Mutating a nanobody against a DUF3658 protein

The starting design is a 113-residue nanobody set against a largely helical patch of a DUF3658 domain-containing protein from Pseudomonadota, possibly just one domain of that protein. All structures and outcomes here are computed, and experiments might tell a different story.

Target: MSSTDALDNFILDAVDSSWQKVAMVVAKAITDQGLEFPKSEDDAEFVASRIRLLVQAGHLEAAGDVSNWRFSEIRRAAISAGAA

Starting nanobody: DVQLVESGGGLVQPGGSLRLSCAASESTFTGKHMAWYRQGPGEQRELVAVIFAGGGTWYADSVKGRFTISRDNAKNMVYLLMSNLRPEDTAVYYCNRRRDGPWGQGTQVTVSS

Computed backbone of the complex, before any changes:
């Protein structure tokens, strides 16, 4: 329900088990009609920060340095490590 | 108040090239990404290309390798260089930050033999 929850769900829905460029996910999120962003500095950097948090939380895997998101890729993390 | 003026469209043969321009107001452009969209007959607007405020670009698969987005921040201009145009590129092209508007008039690109 929060704007952060909506963005996180958008990111997770945009990414599957194949490697996707972070720039693609960022581009789609910042141009989406249904997402809202803080009036702070940079919408793309806000999305990138959410992606980094989703990687840290184990929902996404990263290839490359996620802090250098223009040159990084992500995919959905495997659920296989544990049941439930 | 956001003012967006697209230009550079026209009629071109398949394989041809066009360069679209987008003039944006200072407030639209300062520190922001910009994007190009297109809308074919009876279709919804689709995202074509994005240029990020801090650098870098993204392209839809349908145009990757054929279109190039660029910007001139000093002039508040965004460009879309379209090469190797195909009939399916026929659409009204719009520039904007986000899909929620406001929208300019757009510029018509028609690719026809």
């Amino acid at each position: 329900m929060s704007s952060t929850d909506a963005l996180d769900n958008f990111i997770l829905d945009a990414v599957d088990s194949s490697w996707q460029k972070v720039a693609m996910v960022v581009a789609k999120a910042i141009t989406d009609q249904g997402l809202e962003f803080p009036k702070s500095e940079d919408d793309a950097e806000f999305v990138a920060s959410r992606i980094r948090l989703l990687v840290q939380a184990g929902h996404l895997e990263a290839a490359g340095d996620v802090s250098n998101w223009r040159f990084s890729e992500i995919r959905r993390a495997a659920i296989s490590a544990g049941a439930a | 108040d956001v003012q967006l003026v697209e230009s550079g469209g026209g009629l071109v043969q398949p394989g041809g090239s066009l360069r679209l321009s987008c003039a944006a107001s200072e407030s639209t452009f300062t520190g922001k990404h910009m994007a190009w969209y297109r809308q074919g007959p009876g279709e919804q607007r689709e995202l074509v290309a994005v240029i990020f405020a801090g650098g870098g670009t993204w392209y839809a698969d349908s145009v990757k390798g054929r279109f190039t987005i660029s910007r001139d921040n000093a002039k508040n201009m965004v460009y879309l260089l379209m090469s190797n145009l195909r009939p399916e590129d026929t659409a009204v092209y719009y520039c904007n930050r986000r899909r929620d508007g406001p929208w300019g008039q757009g510029t018509q690109v028609t690719v026809s033999s």

Numbering runs sequentially along each chain. In the nanobody's CDR2 loop, Phe52 rests against target Ala23, Val26, Ala27, Ile30 and Trp69, Val50 meets target Ala27, and Trp58 covers target Met24, Ala27 and Lys28. The Gly55 backbone hydrogen-bonds to target Arg70. His33 in CDR1 touches target Ile30, while framework residues Tyr37 and Leu47 meet target Thr31. In CDR3, Arg98 hydrogen-bonds to the backbone of target Leu35, and Arg99 shares a backbone bond with target Thr31 and leans on target Gln33.

Each step mutates the running best, initially this design, and is compared with it.

Step 1. Problem: What happens when Gly54 goes to Asp in CDR2 and Arg98 to Leu in CDR3? Solution: Predicted affinity falls sharply, and the pair is discarded. Gly54 only grazes target Arg70, while Arg98 bonds to the backbone of target Leu35; the variant has no reliable pose. Leucine cannot make that side-chain bond, and aspartate brings negative charge near an acidic patch, so either could be responsible.

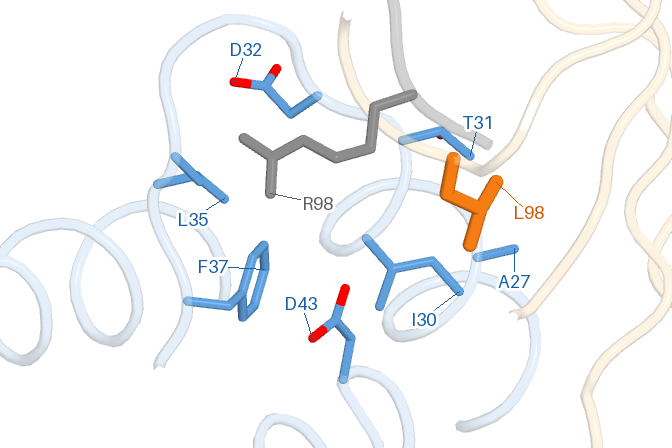
Arg98 to Leu, overlaid on the earlier pose near target Ile30, Thr31 and Leu35, with the old side chain gray, the new one orange and target residues blue. Here and below, any dashes link polar atoms that lie close in one sampled model; the text counts only contacts that most of the models share.

Step 2. Problem: How does Gly54 to Arg fare? Solution: The variant is expected to be a stronger binder and becomes the running best. Where glycine merely brushes target Arg70, arginine bonds to it through the backbone and lies against target Asp42, although Phe52 loses target Ala23. A long, positive side chain plausibly suits this acidic edge.

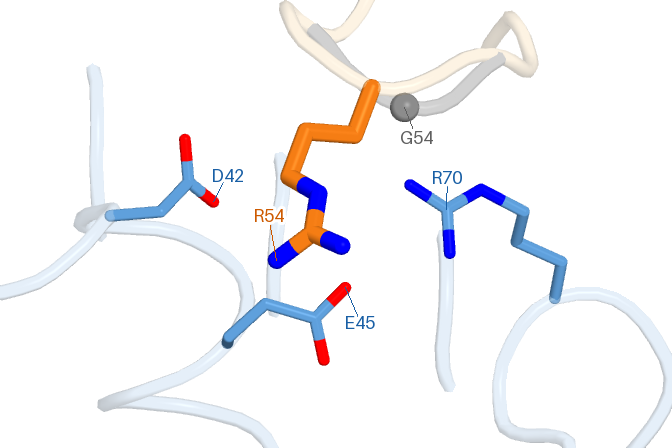
Gly54 to Arg, with target Asp42, Glu45 and Arg70.

Step 3. Problem: What follows from His33 to Asn in CDR1? Solution: Predicted affinity rises, and Asn33 is carried forward. Both residues touch target Ile30, but now Tyr37 regains a lapsed contact with target Thr31 and Arg54 reaches target Glu45. The smaller side chain may let the surfaces settle together.

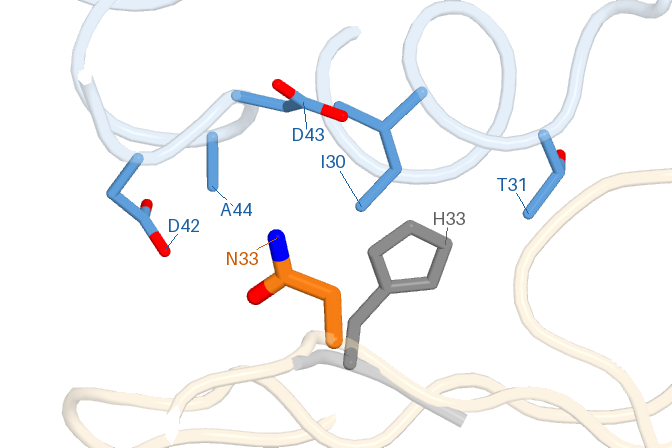
His33 to Asn, with target Ile30, Thr31, Asp42 and Asp43.

Step 4. Problem: What about Asn33 to Tyr? Solution: A much weaker binder is expected, so Asn33 stays. Tyrosine keeps the contact with target Ile30, hydrogen-bonds to its backbone, and adds target Thr31 and Asp43. These gains do not explain the outcome, though the ring may be too bulky here.

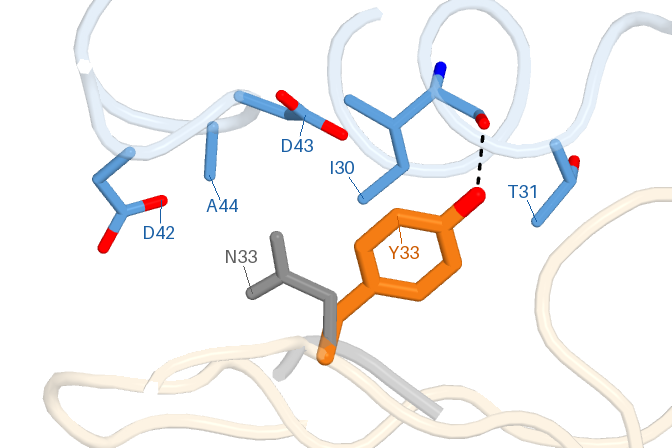
Asn33 to Tyr, with target Ile30, Thr31 and Asp43.

Step 5. Problem: Where does Gly56 to Tyr in CDR2 lead? Solution: Predicted affinity falls steeply, and glycine is retained. Gly56 just skims target Arg70, and with tyrosine no dependable pose emerges. The loop may need the space or the unusual backbone angles that glycine allows.

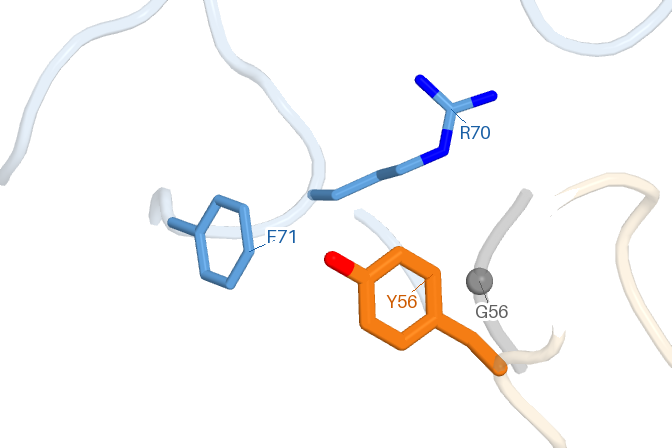
Gly56 to Tyr, with target Arg70 and Phe71.

Step 6. Problem: What comes of Phe52 to Glu in CDR2 with Arg99 to Leu in CDR3? Solution: The pair is expected to bind far more weakly and is set aside. In the running best, Phe52 nestles among target Val26, Ala27, Ile30, Ala44 and Trp69, whereas Arg99 only brushes target Thr31 and Gln33. The variant cannot be placed with confidence. Burying charge in that hydrophobic pocket is the likelier cause, but neither mutation is tested alone.

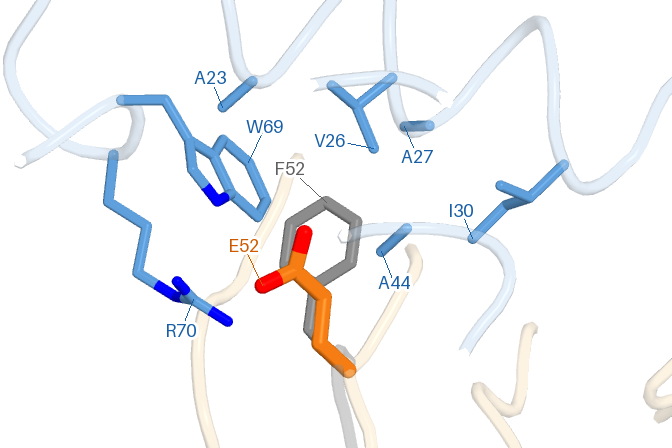
Phe52 to Glu, overlaid on the earlier pose among target Val26, Ala27, Ile30, Ala44 and Trp69.

Step 7. Problem: What does Gly31 to Tyr do in CDR1? Solution: Predicted affinity holds about level, and the running best stands. Tyrosine, like glycine, hardly reaches target Asp42, suggesting a rim position with room for a ring but little to grip.

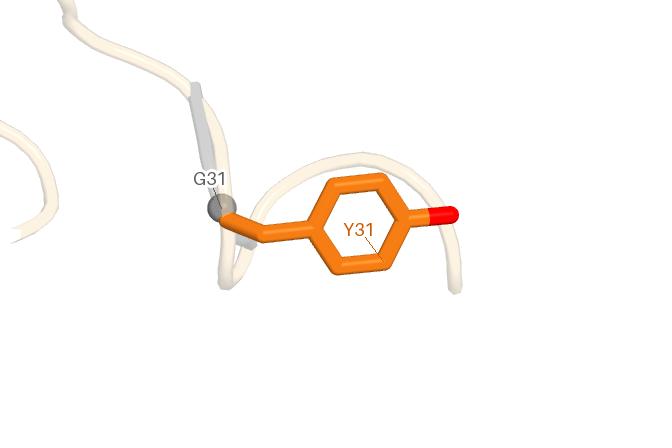
Gly31 to Tyr, with no target residue close enough to draw.

Step 8. Problem: How do Gly31 to Arg and Asn33 to Met fare together in CDR1? Solution: A large fall in affinity is predicted, and neither is kept. Beforehand, Gly31 grazes target Asp42 and Asn33 rests on target Ile30; afterwards the pose is uncertain. Since position 31 tolerates tyrosine and position 33 does not, methionine is the more natural suspect, though unproven.

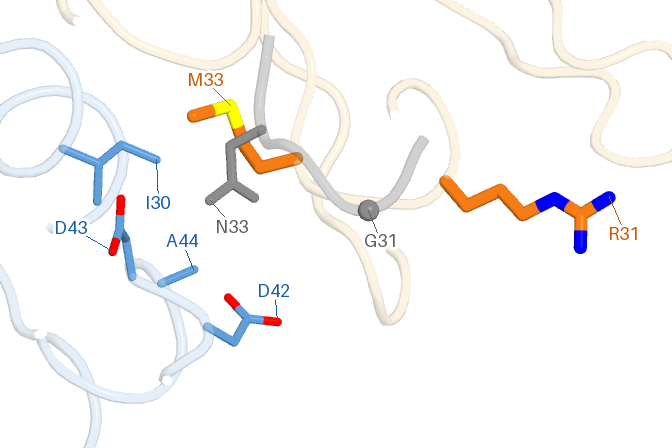
Asn33 to Met and Gly31 to Arg, with target Ile30, Asp42 and Asp43.

Step 9. Problem: What is the effect of Arg54 to Ser in CDR2? Solution: This variant is expected to be a much weaker binder, so Arg54 remains. Arginine lies against target Glu45 and makes a backbone bond to target Arg70; serine loses the bond and scarcely reaches Glu45. Arginine's length and charge may help hold the loop in place.

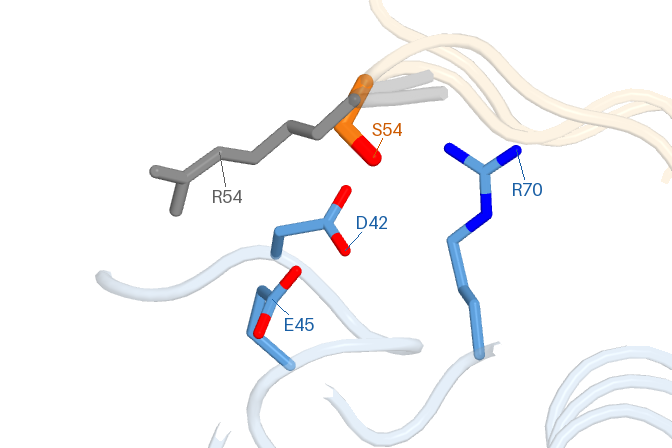
Arg54 to Ser, with target Asp42, Glu45 and Arg70.

Step 10. Problem: How does the design respond to Val50 to Leu in CDR2? Solution: Predicted affinity falls a long way, and valine stays. The contact shifts from target Ala27 to Ile30, and Tyr37 loses target Thr31. One extra carbon and different branching may be enough to push the helix off its seat.

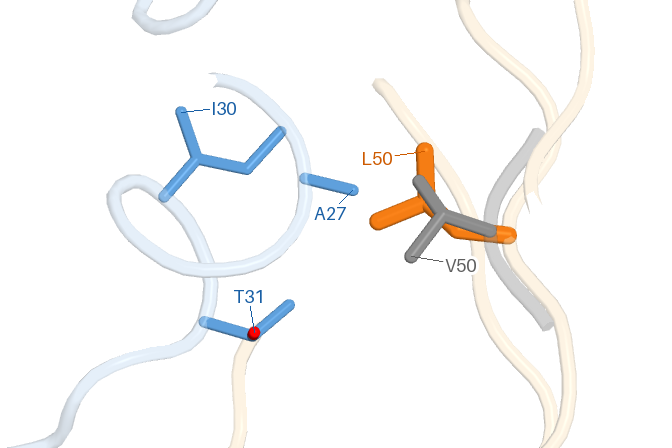
Val50 to Leu, with target Ala27, Ile30 and Thr31.

Step 11. Problem: What results from Phe52 to Val plus Trp58 to Met in CDR2? Solution: A far weaker binder is expected, and both are dropped. Phe52 fills the pocket by target Trp69 and Trp58 spans target Met24, Ala27 and Lys28, but their replacements yield no trustworthy pose. Hydrophobicity alone seems insufficient without the right shape, although the two effects cannot be separated.

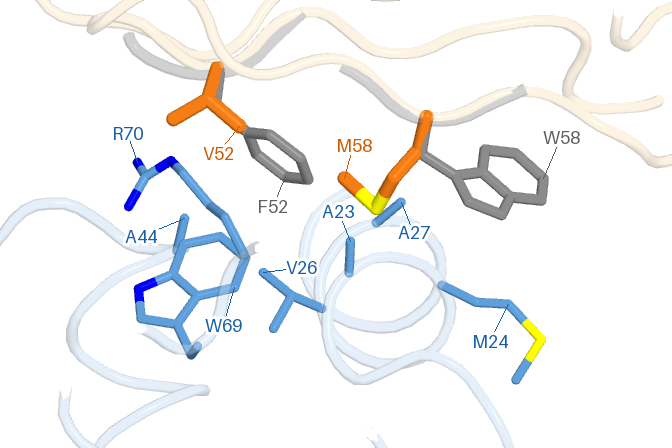
Trp58 to Met and Phe52 to Val, overlaid on the earlier pose near target Met24, Val26, Ala27 and Trp69.

Step 12. Problem: What about Arg54 to Asn with Gly55 to Tyr in CDR2? Solution: Predicted affinity falls, leaving the running best unchanged. Asn54 keeps the backbone bond to target Arg70 and leans against it, but gives up target Glu45. Tyr55 loses glycine's bond to Arg70. Phe52 recovers target Ala23, apparently too little compensation for the combined losses.

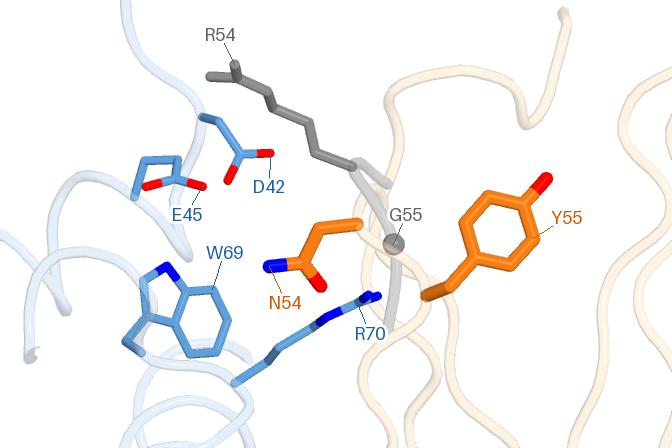
Arg54 to Asn and Gly55 to Tyr, with target Glu45, Trp69 and Arg70.

Step 13. Problem: Where does Asn33 to Phe in CDR1 take the design? Solution: It is expected to bind much more weakly, and asparagine is retained. Phenylalanine still meets target Ile30 and adds target Asp43. Tyrosine fares similarly, which points to the bulky ring they share more than to tyrosine's hydroxyl.

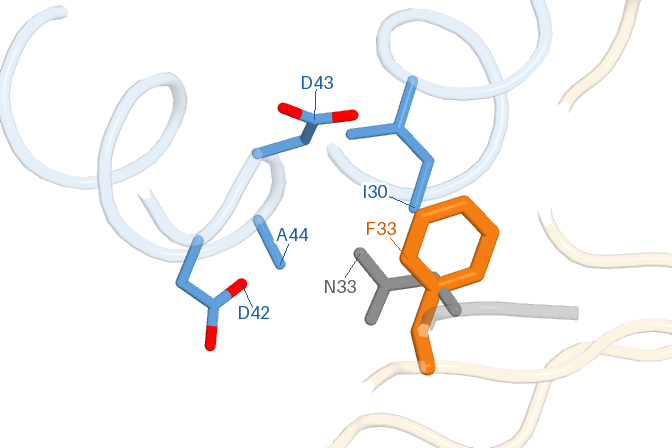
Asn33 to Phe, with target Ile30, Asp42 and Asp43.

Step 14. Problem: What happens with Gly31 to Gln in CDR1 and Thr57 to Ser in CDR2? Solution: Predicted affinity rises, and this pair joins the running best. Gln31 lacks even glycine's faint contact with target Asp42, and position 57 has no lasting target contact before or after. The contacts leave the gain unexplained, and neither mutation can be credited alone.

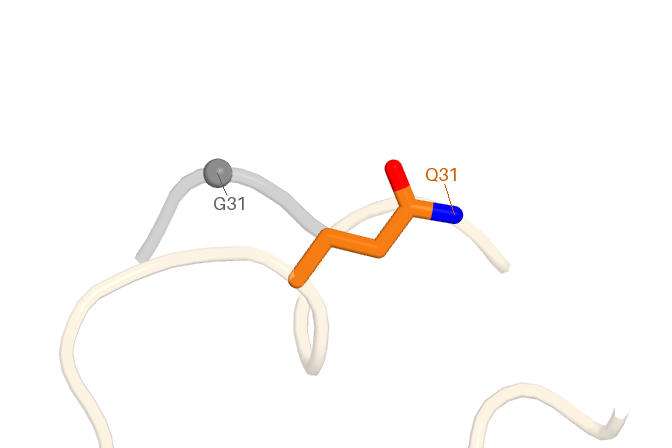
Gly31 to Gln, with no target residue close enough to draw.

Step 15. Problem: How does Arg98 to Ile fare in CDR3? Solution: A weaker binder is expected, so Arg98 stays. By now arginine only skims target Asp43. Isoleucine settles against target Ile30 and Thr31, while Arg99 gains contact with Ile30 and hydrogen bonds to the backbones of target Ile30 and Asp32. The added contacts do not account for the fall; losing positive charge near an acidic surface might.

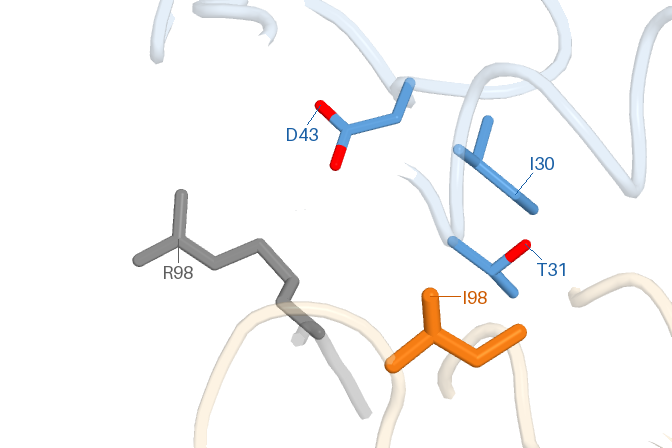
Arg98 to Ile, with target Ile30, Thr31 and Asp43.

Step 16. Problem: What follows from Gly101 to Asp in CDR3? Solution: Predicted affinity is essentially unchanged, and the mutation is not adopted. Neither residue makes a persistent target contact, so the added charge probably sits too far away to matter.

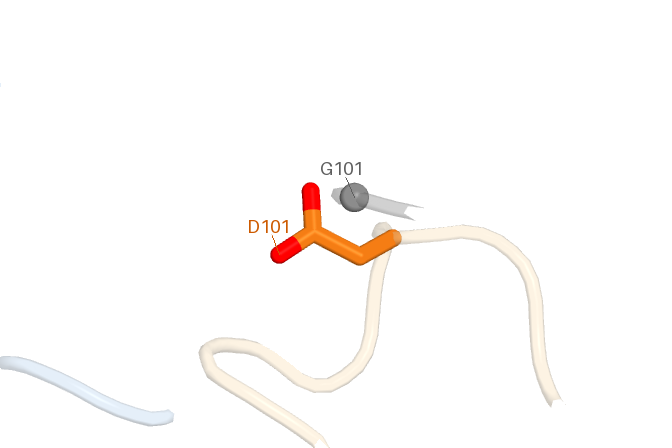
Gly101 to Asp, with no target residue close enough to draw.

Step 17. Problem: What comes of Phe52 to Trp in CDR2 with Arg98 to Gly in CDR3? Solution: Predicted affinity falls heavily, and the pair is rejected. Tryptophan keeps phenylalanine's partners and adds target Ala23 and Arg70. Gly98 trades a faint touch on target Asp43 for equally faint ones on target Ile30 and Thr31. Leu47 gains target Ala27, Arg99 gains target Ile30, and Arg54 forms a salt bridge with target Asp42, while Trp58 loses target Lys28. These contacts explain little; a crowded pocket or the missing arginine could be responsible.

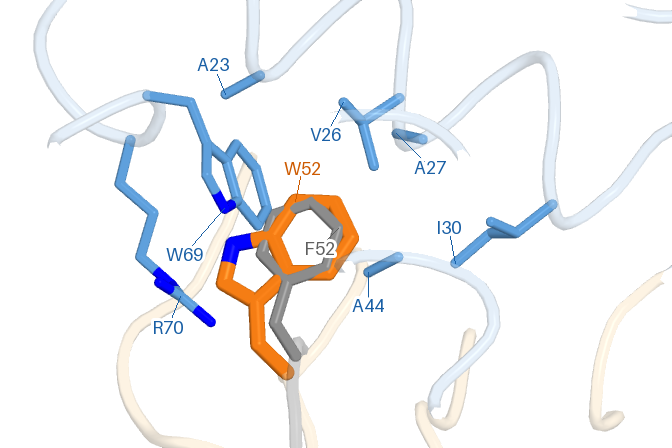
Phe52 to Trp, with target Ala23, Val26, Ile30, Trp69 and Arg70.

The overall best is the design from step 14, carrying Gly31 to Gln, His33 to Asn, Gly54 to Arg and Thr57 to Ser. It has a confidently modelled interface and is expected to be a far stronger binder than the start.

Final nanobody: DVQLVESGGGLVQPGGSLRLSCAASESTFTQKNMAWYRQGPGEQRELVAVIFARGGSWYADSVKGRFTISRDNAKNMVYLLMSNLRPEDTAVYYCNRRRDGPWGQGTQVTVSS

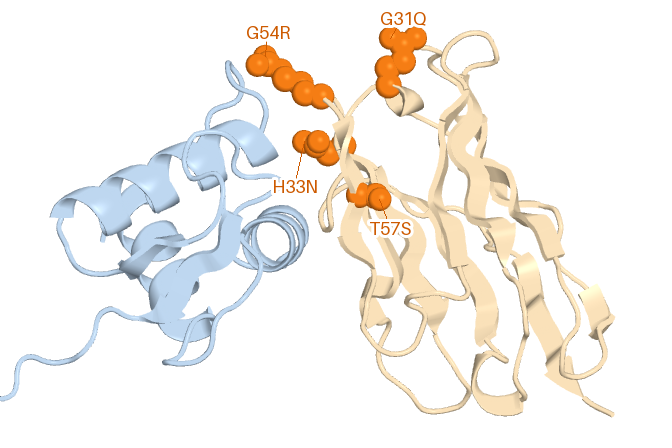
The final complex, with the target pale blue, the nanobody pale orange and side chains that differ from the start as orange spheres.

The predictions favor a closely fitted hydrophobic center. Phe52 occupies the pocket formed by target Val26, Ala27, Ile30, Ala44 and Trp69, and Trp58 covers target Ala23, Met24, Ala27 and Lys28, though both rings are only ever replaced in paired mutations. Compact Val50 meets target Ala27, with Tyr37 and Leu47 on target Thr31.

At the edges, they favor a small polar residue at nanobody position 33, where asparagine touches target Ile30 and, in the final model, hydrogen-bonds to target Asp42. They also favor long, positive Arg54 beside target Glu45, glycines at 55 and 56, and backbone bonds from positions 54 and 55 to target Arg70. Arg98 appears worth keeping despite its slight contact. The changes to avoid, on these predictions, are six-membered rings at 33 or 56, leucine at 50, serine at 54 and probably charge at 52. Extra contacts alone are a poor guide to predicted affinity on this target.